Client: A loop tryptophan stands out in this site on the putative zinc ribbon domain-containing protein.
The target is: MDNTQMKFCQSCAMPLESEELQGTNADGSRNGDYCHYCFVNGNFAKEETMEEMIESCVPFVSKGNPWPDEETARKSMLELFPQLKRWKK
The starting nanobody is: QVQLVESGGGLVQAGGSLRLSCAASGFAIYGYAYAWFRRAPGKEREFVAAIDWLIGTTFYTDSVKGRFTISRDHAKNTVSLQMNSLRPEDTAVYYCATNIIREPDDYWGQGTRVTVSA

Computed backbone of the complex, before any changes:
Amino acid sequence: MDNTQMKFCQSCAMPLESEELQGTNADGSRNGDYCHYCFVNGNFAKEETMEEMIESCVPFVSKGNPWPDEETARKSMLELFPQLKRWKK
Amino acid sequence: QVQLVESGGGLVQAGGSLRLSCAASGFAIYGYAYAWFRRAPGKEREFVAAIDWLIGTTFYTDSVKGRFTISRDHAKNTVSLQMNSLRPEDTAVYYCATNIIREPDDYWGQGTRVTVSA
Repeated sequence: MDNTQMKFCQSCAMPLESEELQGTNADGSRNGDYCHYCFVNGNFAKEETMEEMIESCVPFVSKGNPWPDEETARKSMLELFPQLKRWKK
Repeated sequence: QVQLVESGGGLVQAGGSLRLSCAASGFAIYGYAYAWFRRAPGKEREFVAAIDWLIGTTFYTDSVKGRFTISRDHAKNTVSLQMNSLRPEDTAVYYCATNIIREPDDYWGQGTRVTVSA
């Protein structure tokens, strides 16, 4: 089995396990850096700050799995998201 | 279908050590972070430790800090919990768990029993 490391969306950290989950460039080709929710037709689908993206993601991971609460989930994302391409300075 | 499988539980004397392992398969390999929870007899399930899959940031409940270490192995799709200086109050069934960003379903293992005798 190939040990190639799986990629994650550089906007929201969603896993990109298949081409169907990847975003699209302006010419319709797949963009391997972003998921299809975040990057459509060469543009980010929503104008938002990193903190706004984090708040939209927190509910998926803070209802007692894997994080015990929203504050812990937010702390984790505040360390991770600044390292993603969309949010890097 | 079980996509997180824990192993490494057992009977150990107080002061001893155990290493738990959690193997992910199927969609559970896409978890953004993995956690260990435990349920002692007559108690609610409680958070023990978690690790972010991508950058390895760790979080621990206060009662296990300095004694337990969570780690991840990208090549094996496993998360481990090294438990040192075990106490009788660590006796519980330990569960591995994960969730995936933008996915509504969550993933839990069936648990592995740890018994710490005085």
How do they meet?

Consultant: That tryptophan, target W67, lies against nanobody Y32, A33, A50 and F59, numbering each chain sequentially. Structures and outcomes here are all computed, not measured. Every swap is in the nanobody, and the residues it touches are the target's.

Client: The first step combines Y30F, Y32W and A97L. In CDR1, Y30 touches M6, P15 and E17, while Y32 meets V61, W67, M77 and L80 and hydrogen-bonds to S76. In CDR3, A97 grazes N65 and P66.

Consultant: The predicted effect is strongly negative, leaving no reliable pose. Tryptophan may be too bulky at 32, but that swap is not isolated.

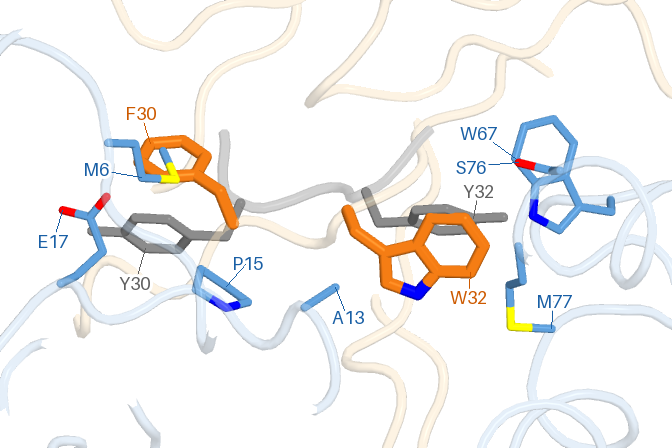
Y32W and Y30F near target P15, W67 and S76, with old side chains gray, new ones orange and target residues blue. The close-ups each come from a single predicted structure, whose polar contacts are dashed; the text counts only contacts that most of the models share.

Client: What about Y30F alone, beside M6, P15 and E17?

Consultant: Neutral, so the start remains the current lead. Phenylalanine keeps those contacts, suggesting that the hydroxyl is dispensable and the other swaps account for the previous loss.

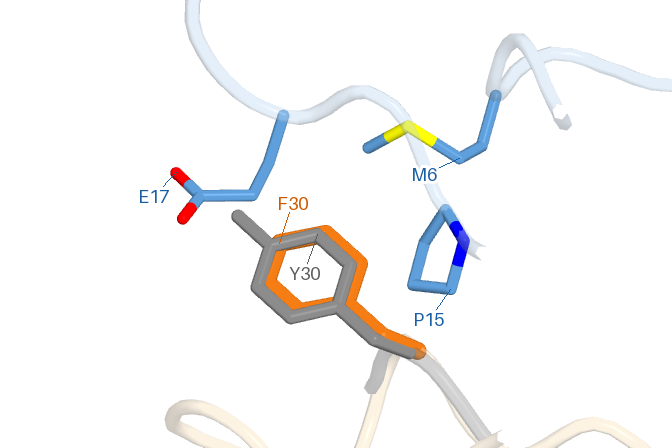
Y30F beside target M6, P15 and E17.

Client: Next come I55T and I101G. I55 in CDR2 rests on E79, L80 and Q83, and I101 in CDR3 on A13 and C57.

Consultant: The pair has a large negative predicted effect, and its placement is uncertain. Both swaps remove hydrophobic surface, which probably costs packing.

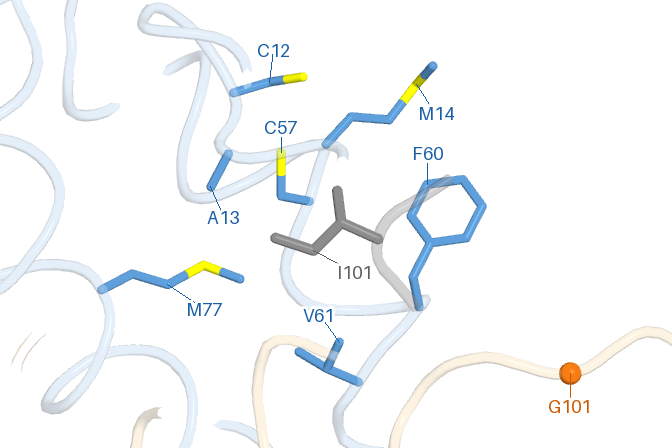
I101G, overlaid on the earlier pose, near target A13 and C57.

Client: Suppose I55T comes with N99S and I100L instead? In CDR3, N99 touches N65 and hydrogen-bonds to the F60 backbone, and I100 touches P15.

Consultant: The prediction is negative, without a dependable pose. Serine may be too short for that hydrogen bond, though any of the swaps could contribute.

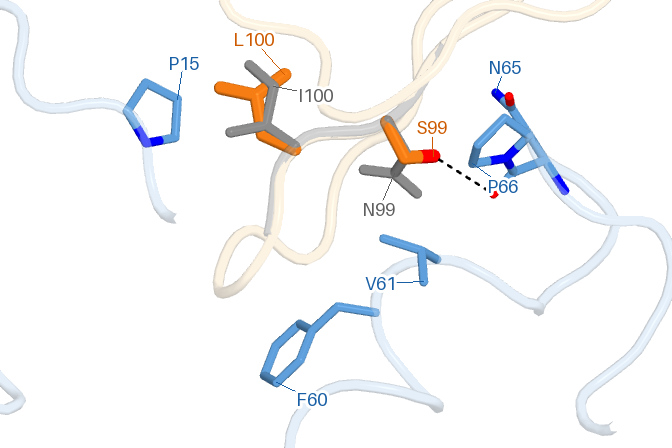
N99S and I100L near target P15, F60 and N65.

Client: And N99I at that same asparagine, with F59Y? F59 in CDR2 lies against W67, T72, K75 and S76.

Consultant: Strongly negative, and no convincing pose emerges. An isoleucine side chain cannot hydrogen-bond, which may matter; the tyrosine's share is unknown.

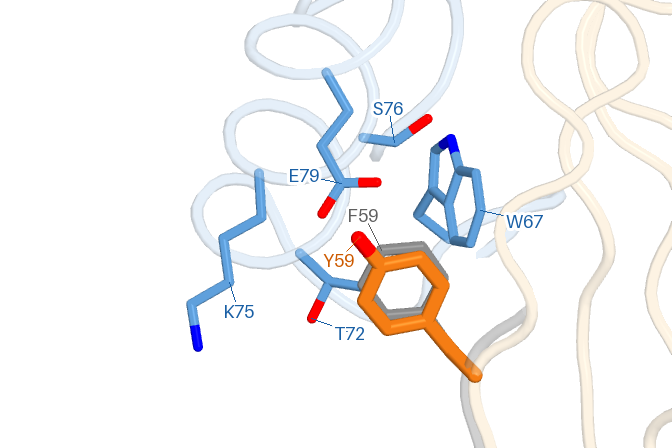
F59Y, overlaid on the earlier pose, near target W67, T72, K75 and S76.

Client: How do A35M and R102W fare? A35 in CDR1 touches P66, and R102 in CDR3 lies along C12, M14, Y37 and F60.

Consultant: Their predicted effect is sharply negative. With no trustworthy pose, crowding by the larger side chains is only a guess.

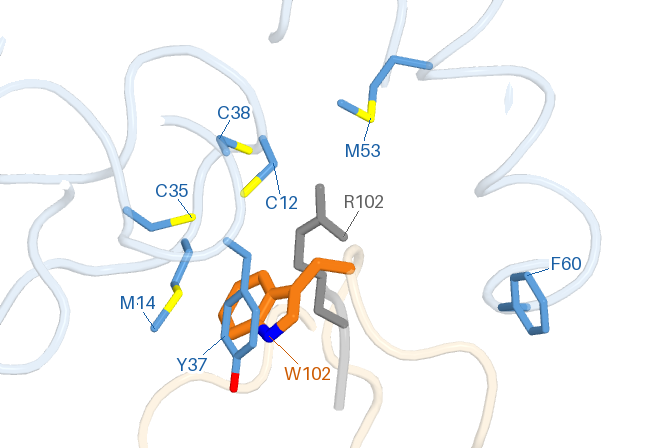
R102W among target C12, M14, Y37 and F60.

Client: What does D52E do in CDR2, where the aspartate only brushes S76 and L80?

Consultant: The predicted effect is positive, and this becomes the current lead. Glutamate keeps the charge and reaches far enough to brush W67 too, though such faint contacts hardly explain the gain.

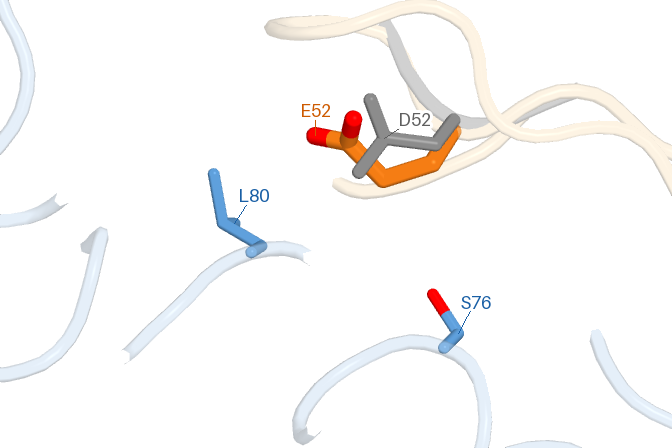
D52E near target S76 and L80.

Client: Now that lightly touching glutamate changes through E52V, alongside Y30F and D106S. Y30 still meets M6, P15 and E17, and D106 in CDR3 rests on N65.

Consultant: Together they have a positive predicted effect, and all carry forward. V52 packs against W67, S106 hydrogen-bonds to N65, and F30 keeps the tyrosine's partners. Nanobody T57 gains a hydrogen bond to E79, while I55 loses Q83. The new polar contacts may help, but this step isolates none of the swaps.

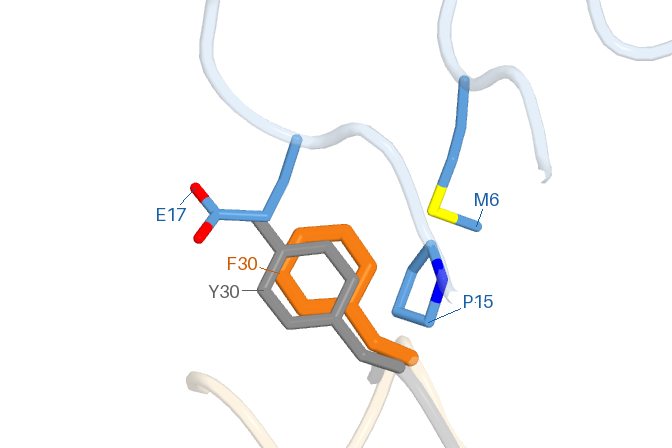
Y30F against target M6, P15 and E17.

Client: What if V52E puts glutamate back where valine meets W67?

Consultant: The prediction hardly moves, so the current lead keeps valine. Glutamate only skims W67 and L80, and nanobody T57 loses its bond to E79. Neither that bond nor valine seems essential, which points toward D106S in the previous gain.

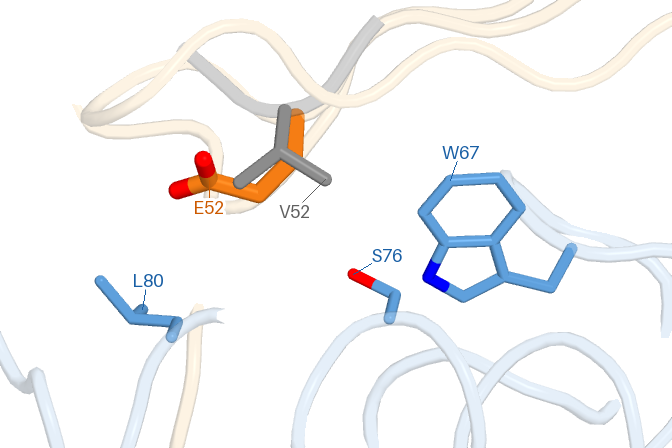
V52E near target W67, S76 and L80.

Client: Consider T98H and S106H in CDR3. Both old residues hydrogen-bond to N65, T98 through a backbone contact.

Consultant: A strongly negative effect is predicted. H106 bonds to N65 and the F60 backbone, and other CDR3 contacts appear, but H98 scarcely reaches N65. Losing the bond at 98 may outweigh those additions.

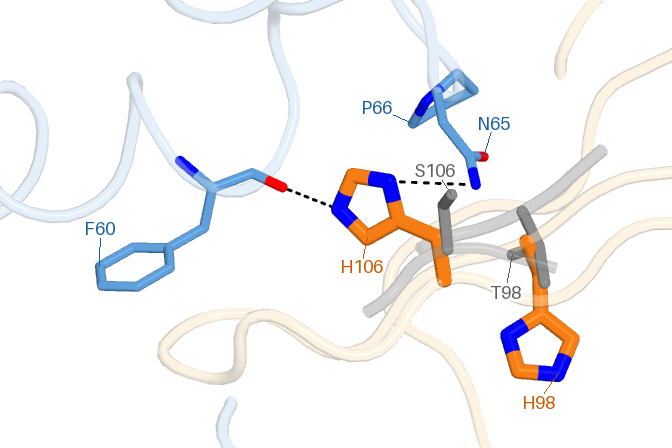
S106H and T98H near target F60, N65 and P66.

Client: And Y32S with N99H? Y32 now packs against W67, M77 and L80 and bonds to S76 and the M77 backbone. N99 bonds to the F60 backbone and touches V61 and N65.

Consultant: The predicted effect is heavily negative, with no settled pose. Serine probably leaves a gap where the ring sits, and histidine may fit the asparagine's place poorly.

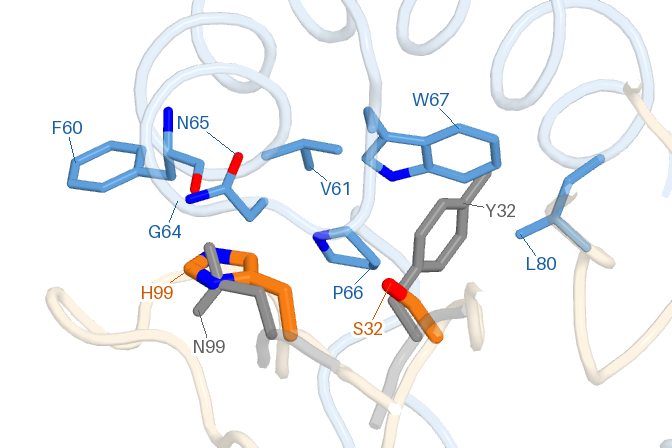
N99H and Y32S near target F60, N65, W67 and L80.

Client: This step pairs I55S with S106A. I55 touches E79 and L80, and S106 bonds to N65.

Consultant: It comes out strongly negative. S55 barely reaches its partners, and A106 touches N65 without bonding. Nanobody T98 and N99 also lose their hydrogen bonds, suggesting that CDR3 loosens along with CDR2.

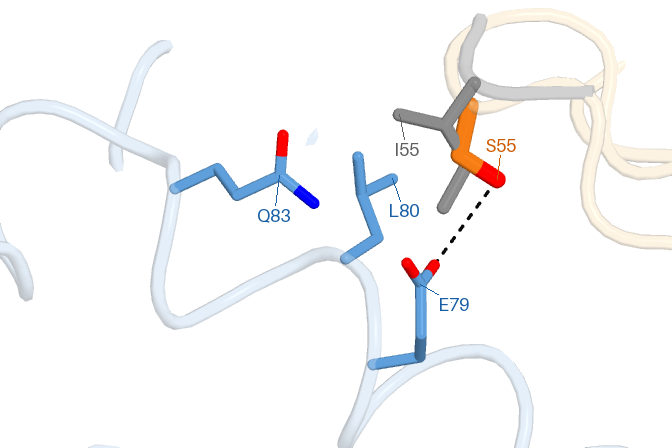
I55S beside target E79, L80 and Q83.

Client: What of T57R and I101M? T57 in CDR2 bonds to E79, and I101 now touches A13 and M14.

Consultant: The predicted effect is neutral, and the current lead stands. R57 forms a salt bridge with E79, and M101 additionally reaches C57, V61 and M77. The contacts do not explain why nothing is gained.

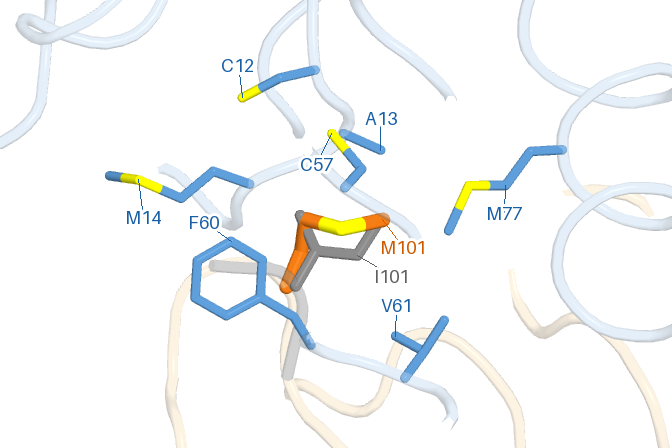
I101M among target A13, M14, C57, V61 and M77.

Client: Take V52L, R102L and S106D together. V52 meets W67, R102 meets C12, M14 and Y37, and S106 bonds to N65.

Consultant: That is predicted to be very negative, and the pose is unresolved. Leucine may lack arginine's reach at 102, and reversing the serine swap may add to the cost.

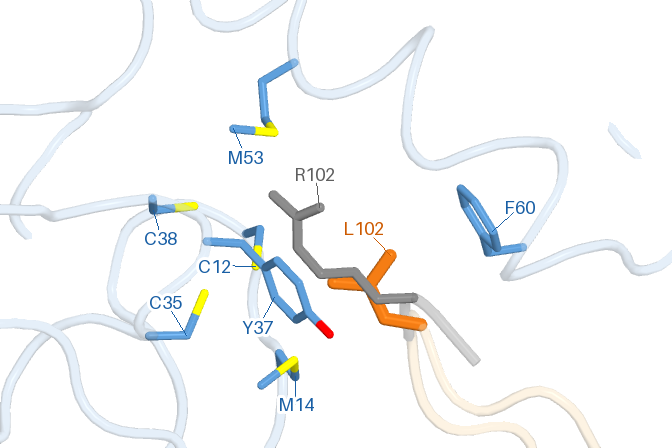
R102L near target C12, M14 and Y37.

Client: How about V52E with I101M, replacing the valine on W67 and the isoleucine on A13 and M14?

Consultant: Here the predicted effect is positive, and both enter the current lead. E52 packs against W67, while M101 spans A13, M14, C57, F60 and M77. Flexible methionine plausibly fills this hydrophobic patch better. Yet V52E alone is neutral, as is I101M with T57R, so the benefit seems to depend on context.

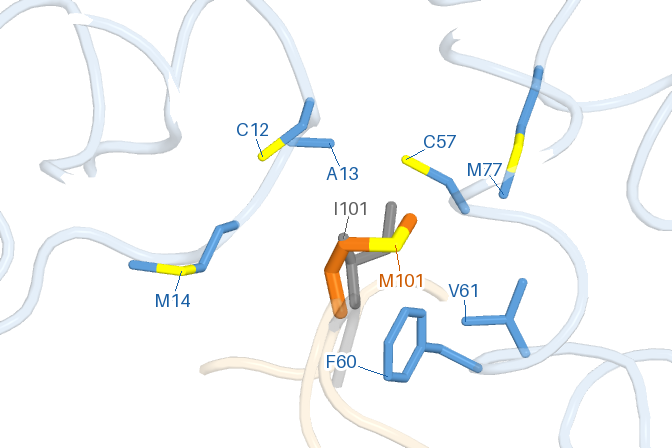
I101M among target A13, M14, C57, F60 and M77.

Client: What follows from Y34F, A35Y and L54M? In CDR1, Y34 grazes P66 and A35 rests on it. L54 in CDR2 touches F8 and L80.

Consultant: A large negative predicted effect. M54 keeps those partners, F34 has no stable contact, and Y35 meets N65 and P66. The pose shifts, and nanobody Y32 loses A13, W67 and M77. Bulk at 35 may be responsible, consistent with the A35M step, though neither isolates it.

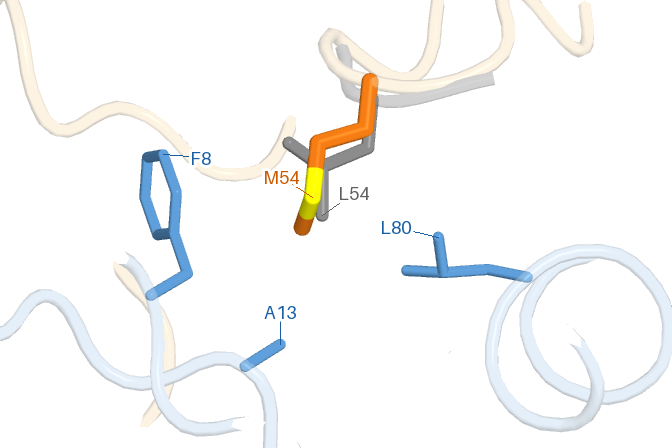
L54M near target F8, A13 and L80.

Client: And I55P, I100R and S106T? I55 touches E79, L80 and Q83, I100 touches P15, and S106 now only skims N65.

Consultant: The prediction is strongly negative. R100 forms a salt bridge with E17 and T106 bonds to N65, but P55 keeps only L80. Nanobody F30 also loses P15, and Y32 loses M77. The polar gains apparently cannot repay the lost packing.

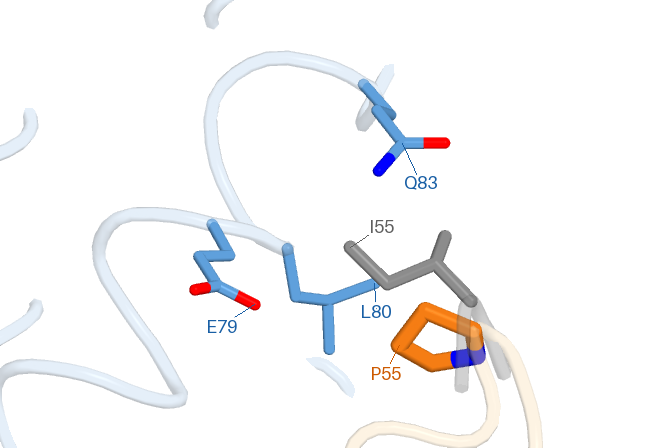
I55P beside target E79, L80 and Q83.

Client: Which design ranks highest overall?

Consultant: The one carrying Y30F, D52E, I101M and D106S. It ranks far above the start, with a confidently predicted interface.
Its sequence is: QVQLVESGGGLVQAGGSLRLSCAASGFAIFGYAYAWFRRAPGKEREFVAAIEWLIGTTFYTDSVKGRFTISRDHAKNTVSLQMNSLRPEDTAVYYCATNIMREPDSYWGQGTRVTVSA

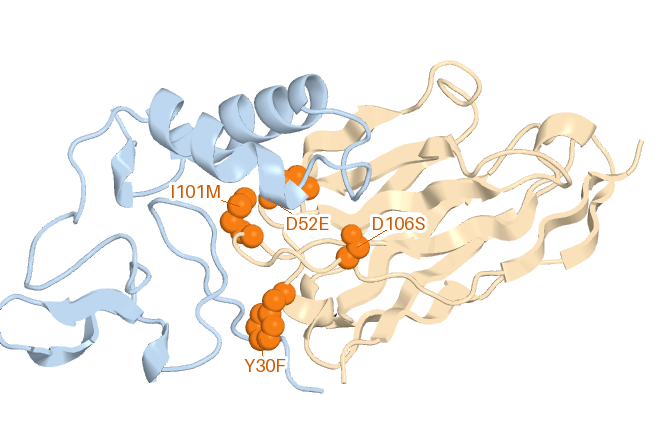
The whole final complex, with the target pale blue, the nanobody pale orange and side chains that differ from the start as orange spheres.

Client: So what does this target want from a binder?

Consultant: The predictions favor broad hydrophobic packing with a few well-placed hydrogen bonds. On the nanobody, that means aromatic Y32 and F59 around target W67, aliphatic L54 and I55 against target L80, and a small residue at 35 beside target P66. In CDR3, they favor I100 on target P15, methionine at 101 when paired with E52, and the long R102 along target M14 and Y37. Compact polar residues at 98, 99 and 106 suit the region around target N65.

Nanobody position 30 accepts tyrosine or phenylalanine, and 52 accepts glutamate or valine in the background compared. The predictions argue against enlarging 35 or 98, shrinking 32, 55 or 101, replacing N99 or R102, and trading packing for salt bridges. Those warnings come from combined swaps, so each is tentative for any single position.